# A minibinder against a DUF1905 domain-containing protein

The target is a DUF1905 domain-containing protein.

Target sequence: MITFKAEIERFNEMGEKSGWTYVFIPQAIANQLKPDCRKSFRVKGKLDNVDIEGLSFVPMGEGNFIMALNAALRKKLRKEKGAVIELSLEEDKTFKIEMPEDLELCLADEPHLLKNFLKQPKSHQNWYINWLNTAKTEATRTKRIVKIVSAMDKDWDFGTMMRDGKPREEK

Starting binder: NNMSLEDFEDEMFTIVQMAVEMKEEKYGKTFPFELDGKDIELDLEKGETAEEFYKQIVKQLNQ

Computed backbone of the complex, before any changes:
Amino acid sequence: MITFKAEIERFNEMGEKSGWTYVFIPQAIANQLKPDCRKSFRVKGKLDNVDIEGLSFVPMGEGNFIMALNAALRKKLRKEKGAVIELSLEEDKTFKIEMPEDLELCLADEPHLLKNFLKQPKSHQNWYINWLNTAKTEATRTKRIVKIVSAMDKDWDFGTMMRDGKPREEK
Amino acid sequence: NNMSLEDFEDEMFTIVQMAVEMKEEKYGKTFPFELDGKDIELDLEKGETAEEFYKQIVKQLNQ
């Protein structure tokens, strides 16, 4: 468990809809959490008095990272760009993204659907779930579930599903 | 479009995080998705960091 302070920052280089809110994680701090790591990894612990789990340190180069602060978390913190938070973190080695109940029910409709989903690496399973959860309307979410189910029926991987069945291109 | 600023920012980071993970696994050369009603295609060969993929998204949103 490493405790440090960081200022809340925001990317807004190209206007109001092009930014996101984050904290910068210097290499020296990241190295104490997970030595010599240059790939993304997950953390758990506290931001001020708010418990967190499974948040990602995402690479920024030279062993530095960022950790995004989503809107729900910022509301719990009651802090925005320019404020300082205290972080008490450790690597989250046991993090698992739970399959949403609606996706699980649809994949359980036929045995091969769920089998084809679960045989994929956990990181790939998480890509489907994360993509599904970015849908902000029920109509969009339903379309994405249908697309996932169709892809599992065809034993497609995530990339093939996103390309609507077209193969990867060489430039 | 109809997406709130907070929803847009949350979705953008999720996509950037996925792109970084795909790059780390050498999963492919491109990552297509829809953001705020626009079709975006990230070049996984030309980016490596969160900021680099963020800049690709911003560039395409302004086209």

Every structure and every verdict on binding here comes from prediction, not measurement.

## The first helix and the loop beyond it

The first mutant has glutamine in place of Val16, in the binder's first helix, and scores below its parent, the starting design. Both side chains lie against target Trp20, but glutamine brings a polar amide to an aromatic surface that probably prefers hydrocarbon. Binder Ala50 also loses touch with target Trp20 and Val58. Valine stays, since a mutant becomes the parent only by scoring above it.

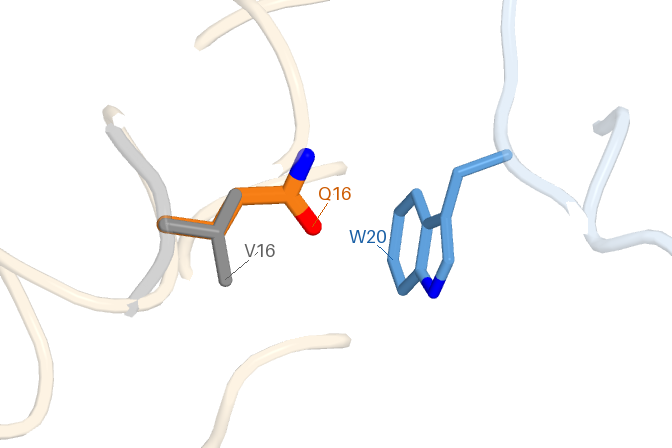
Glutamine in place of Val16 beside target Trp20, with the old side chain gray, the new one orange and the target blue. Here and below, any dashes link polar atoms that lie close in one sampled model; only those that persist from model to model count as bonds in the text.

Threonine in place of Tyr27, in the loop after that helix, is predicted to destabilize the complex severely. The tyrosine nestles against target His124, Trp127 and Gly159, and hydrogen-bonds to Asp157 and the backbone of Phe158 and Gly159. Threonine holds no lasting contact, and the binder shifts on the target. Although it too has a hydroxyl, it presumably lacks the reach and broad surface this site needs.

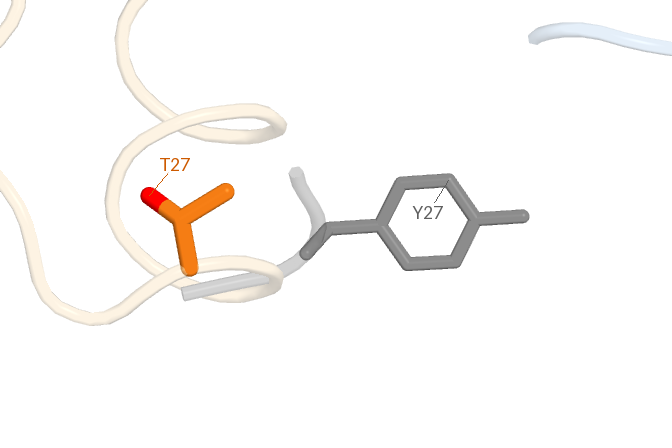
Threonine in place of Tyr27, with the parent binder superimposed on the mutant's pose.

Histidine in place of Glu9, in the first helix, is predicted to be harmless. Salt bridges to target Arg10 and Arg74 disappear, but histidine stays against target Gly19 and Trp20 and hydrogen-bonds to the backbone of Lys17 and Gly19. The new bonds may offset the lost charge pairing.

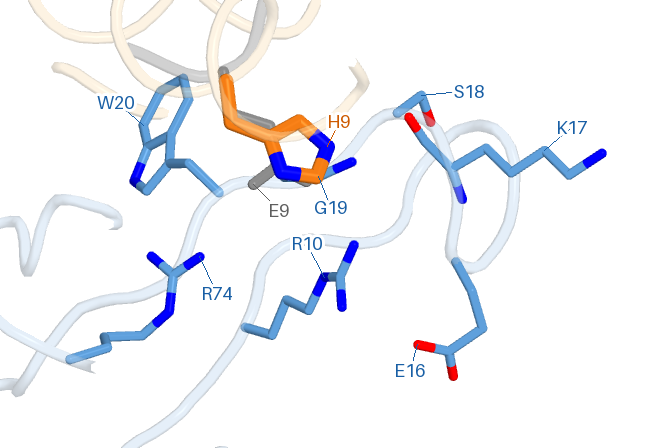
Histidine in place of Glu9, with target Arg10, Arg74 and the stretch from Glu16 to Trp20.

With histidine in place of Glu25, near the end of the same helix, the mutant scores level with the parent. Glutamate hydrogen-bonds to target Ser123 and His124 and leans on Trp127, whereas histidine only grazes Ser123 and Trp127. Those bonds seem to add little, perhaps because water can satisfy the same groups.

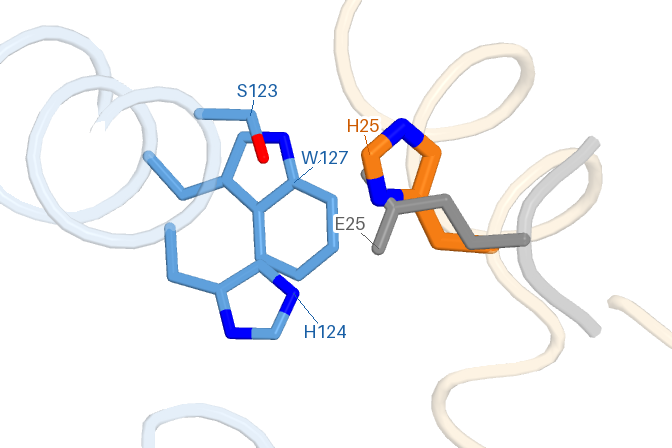
Histidine in place of Glu25, near target Ser123, His124 and Trp127.

## Around target Trp20 and at the periphery

Tryptophan in place of Phe13, midway along the first helix, leaves predicted stability about the same. The larger ring keeps phenylalanine's contacts with target Trp20, Val58 and Ala68 and also reaches Ile66. This hydrophobic patch appears to accept either aromatic residue, and losses elsewhere, including the salt bridge from binder Glu9 to target Arg74, may cancel any gain.

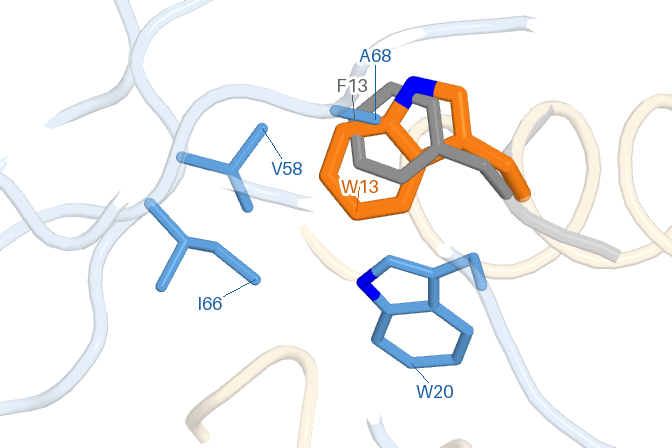
Tryptophan in place of Phe13, among target Trp20, Val58, Ile66 and Ala68.

In the binder's second helix, isoleucine in place of Val58 scores much as the parent does. Valine touches target Met14 and Ser18, while isoleucine meets Glu16 of the same loop. Trading one small patch of surface for another apparently matters little.

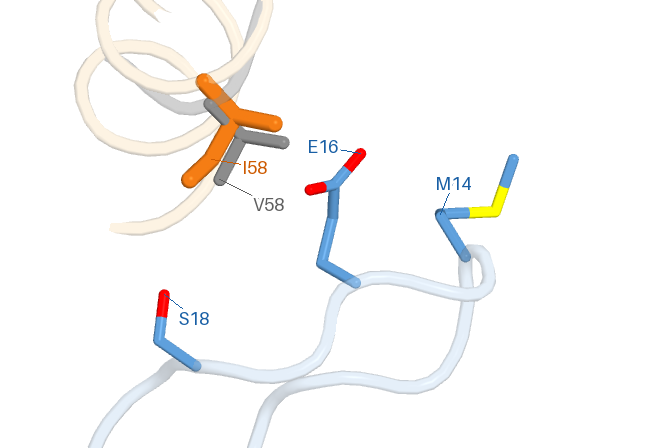
Isoleucine in place of binder Val58, with target Met14, Glu16 and Ser18.

Glutamine in place of Asp43, on the binder's second strand, is predicted to be neutral. Neither residue engages the target consistently, so removing the charge breaks no established pairing.

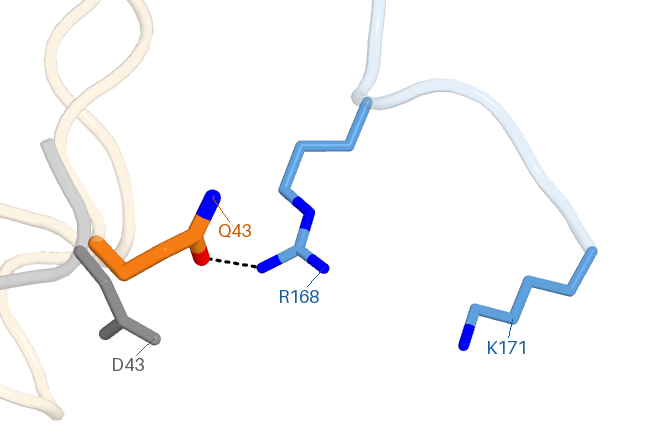
Glutamine in place of Asp43, with target Arg168 and Lys171.

A mutant with tryptophan in place of Leu5, at the start of the first helix, scores on a par with the parent. Leucine only skims the target, and tryptophan settles against target Lys17 and Ser18. Binder Tyr54 and Val58 meanwhile lose contact with that serine, so the added bulk may merely redistribute the packing.

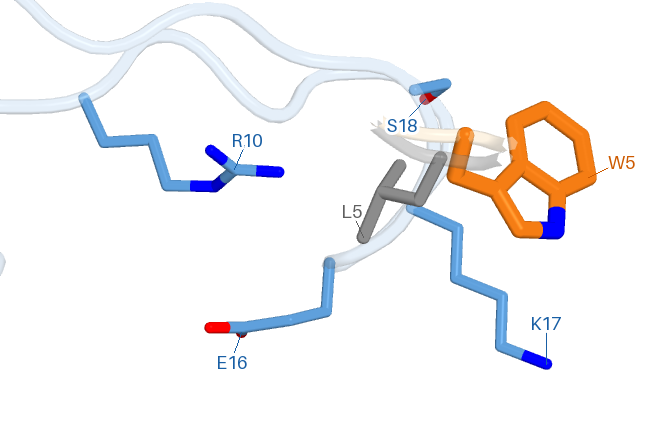
Tryptophan in place of Leu5, near target Arg10, Glu16, Lys17 and Ser18.

Lysine in place of Glu9 reverses a charge on the first helix and is predicted to be harmless. The salt bridges give way to a positive charge close to target Arg10. Possible compensation comes from a hydrogen bond to the backbone of target Gly19, and from binder Glu6 pairing with target Arg74. Glutamate, histidine and lysine all touch target Gly19 and Trp20, suggesting that this position needs no particular charge.

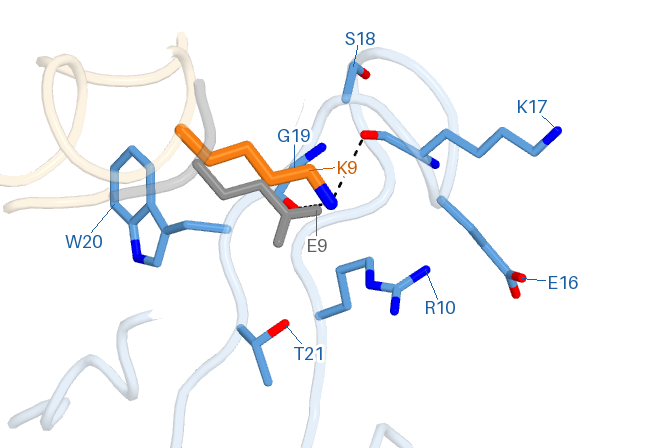
Lysine in place of Glu9, with target Arg10 and the stretch from Glu16 to Thr21.

## Aromatic and polar partners of the first helix

Isoleucine in place of Met22, late in the first helix, makes no clear difference to the prediction. Methionine spans target Trp127 and Phe158, and the shorter, branched isoleucine reaches only Trp127. Contact with Phe158 from this position seems dispensable, though new packing by binder Leu5 and Phe8 could mask a cost.

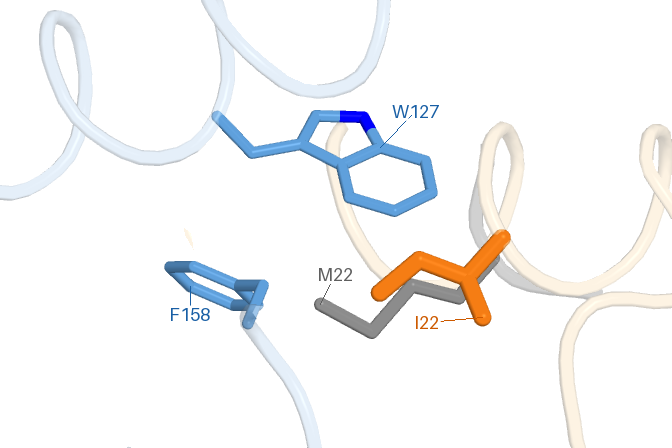
Isoleucine in place of Met22, beside target Trp127 and Phe158.

Aspartate in place of Glu6, early in the first helix, is predicted to stabilize the complex, and this mutant becomes the parent. The shorter acid still rests on target Ala71, but its salt bridge moves from target Lys75 to Arg74. That switch is not a sufficient explanation, since glutamate reaches Arg74 in the binder's Lys9 mutant with no net gain.

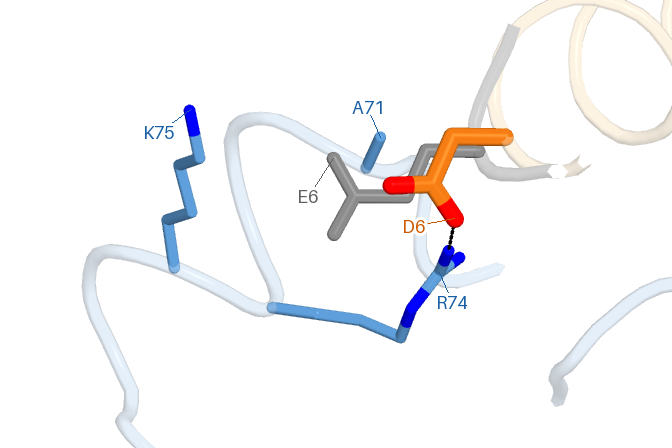
Aspartate in place of Glu6, with target Ala71, Arg74 and Lys75.

Lysine in place of Glu24, toward the other end of the helix, scores below the new parent. Glutamate lies along target Lys39 and Ser40, hydrogen-bonding to the serine's side chain and backbone. Lysine merely brushes target Arg38 and Pro59. Its ammonium group cannot accept hydrogen bonds and is probably unwelcome beside a basic loop, so glutamate stays.

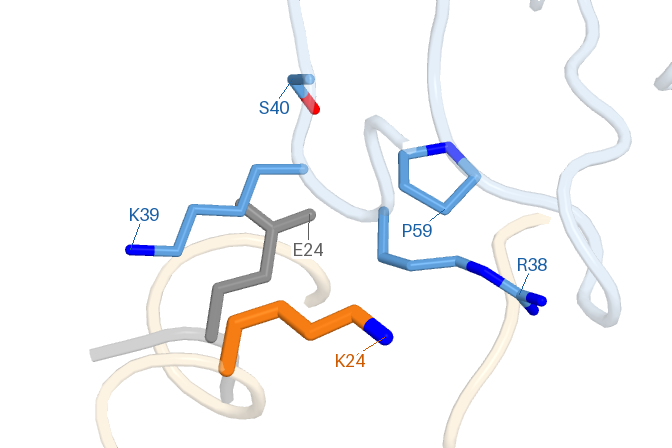
Lysine in place of Glu24, near target Arg38, Lys39, Ser40 and Pro59.

Tyrosine in place of Ile15, in the middle of the helix, is predicted to be helpful. Isoleucine has no regular partner on the target, whereas tyrosine both presses against target Trp131 and hydrogen-bonds to it. Binder Met18 now touches Trp131 too, and binder Asp7 gains a salt bridge to target Lys136. The benefit plausibly comes from a long, hydroxyl-tipped ring reaching an unused aromatic surface. Tyr15 joins Asp6 in the parent.

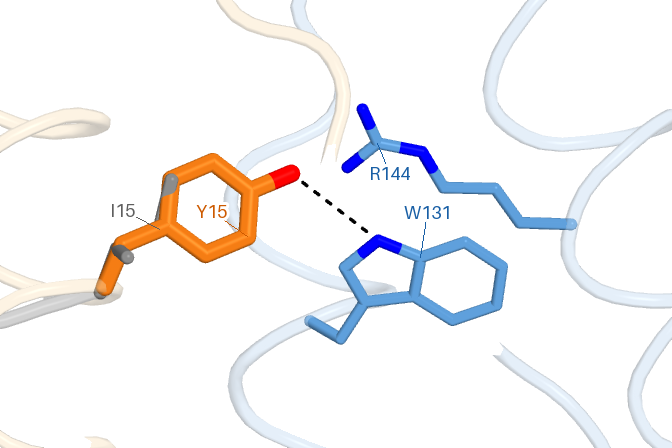
Tyrosine in place of Ile15, with target Trp131 and Arg144.

With asparagine in place of Asp7, near the start of the helix, the mutant matches the parent. The neutral amide gives up both the packing and the salt bridge with target Lys136. That pairing therefore looks expendable, which supports target Trp131 as the source of the preceding gain.

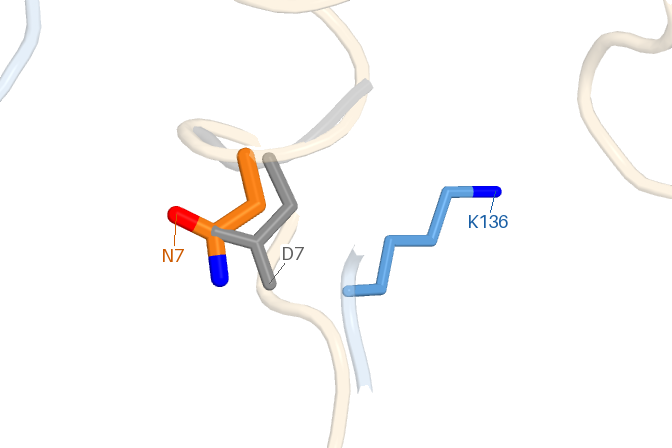
Asparagine in place of Asp7, near target Lys136.

## The surface around target Phe158

Tyrosine in place of binder Met22 is predicted neither to stabilize nor to destabilize the complex. The ring covers target Trp127 and Phe158 as methionine does, while binder Phe31 loses its contact with Phe158. Methionine, isoleucine and tyrosine all meet Trp127, so a sizable nonpolar surface may suffice here, whatever its shape.

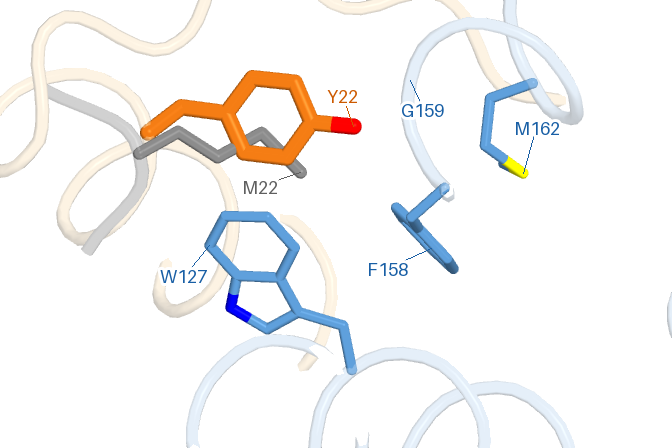
Tyrosine in place of Met22, among target Trp127, Phe158, Gly159 and Met162.

On the binder's first strand, tyrosine in place of Phe31 is predicted to be harmful. In the parent, phenylalanine touches target Phe158 and Met162, but tyrosine keeps only Phe158. The added hydroxyl may fit poorly among these nonpolar groups, although distant losses, such as the bridge from binder Glu9 to target Arg74, make the cause uncertain. Phenylalanine is retained.

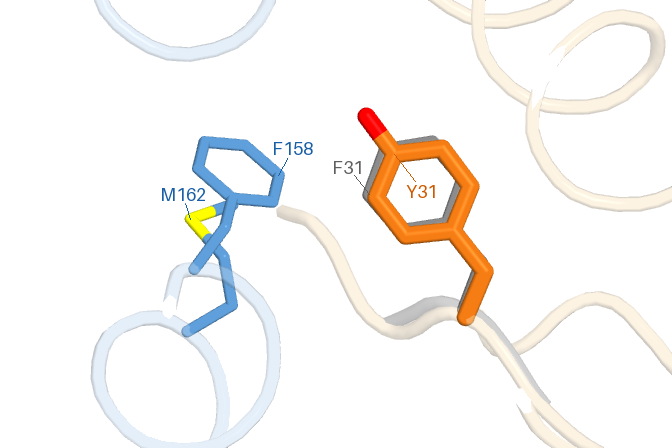
Tyrosine in place of Phe31, beside target Phe158 and Met162.

## Target Ala71 and the loop before Trp20

Tyrosine in place of binder Asp6 scores about even with the parent, which keeps its aspartate. Contact with target Ala71 survives, but the salt bridge to Arg74 does not. Since an uncharged ring does as well as aspartate, that bridge appears unnecessary, and the contacts leave aspartate's advantage over glutamate unexplained.

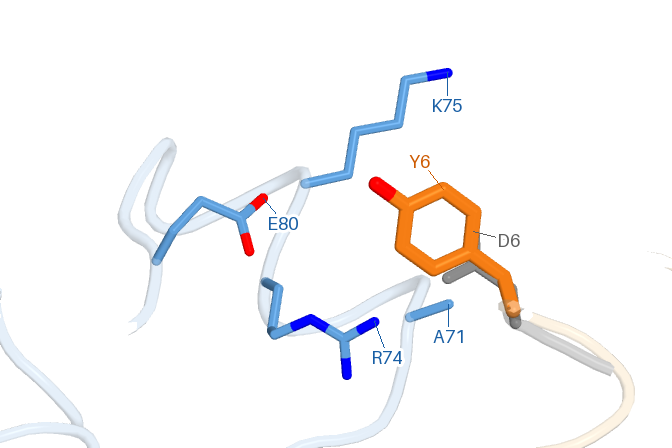
Tyrosine in place of Asp6, with target Ala71, Arg74, Lys75 and Glu80.

Arginine in place of Tyr54, in the binder's second helix, scores above the parent and is carried forward. Like tyrosine, it lies against target Phe11, Ser18, Gly19 and Trp20 and hydrogen-bonds to the backbone of Ser18. Where tyrosine touches target Glu13 and bonds to its backbone, arginine forms a salt bridge with the side chain. Its long stem and flat guanidinium group probably preserve the packing while adding a complementary charge.

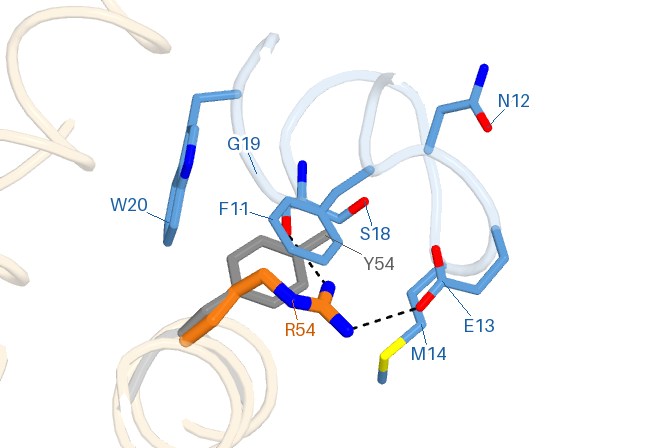
Arginine in place of Tyr54, with target residues including Phe11, Glu13, Ser18, Gly19 and Trp20.

## The interface as a whole

The best design carries aspartate in place of Glu6, tyrosine in place of Ile15 and arginine in place of Tyr54. It scores far above the starting binder, and its interface is predicted with confidence.

Final binder: NNMSLDDFEDEMFTYVQMAVEMKEEKYGKTFPFELDGKDIELDLEKGETAEEFRKQIVKQLNQ

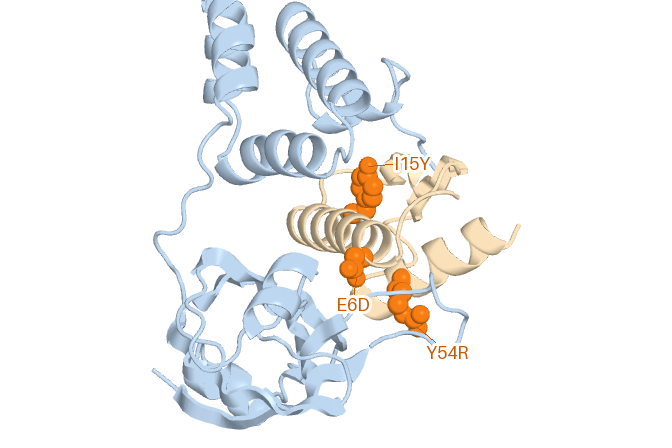
The final complex, with the target pale blue, the binder pale orange and the side chains that differ from the start as orange spheres.

The predictions favor a binder that covers two largely hydrophobic regions of the target. Around target Trp20 and Val58, they favor an aromatic residue at binder position 13 and a compact nonpolar one at 16. Around target Trp127, Trp131 and Phe158, they favor phenylalanine at binder position 31 and tyrosines at 15 and 27, where ring packing combines with hydrogen bonding. Replacing Tyr27 carries the heaviest predicted penalty.

Charge is favored at particular sites: glutamate at binder position 24, beside target Lys39 and Ser40, and arginine at 54, facing target Glu13. At binder position 6, aspartate is preferred to glutamate, with tyrosine about as good. Binder positions 5, 7, 9, 22, 25, 43 and 58 tolerate the mutations tried, so a modelled salt bridge or added contact does not by itself show that a residue matters. The changes to avoid, on these predictions, are a polar amide at 16, a positive charge at 24, a short side chain at 27 and a ring hydroxyl at 31.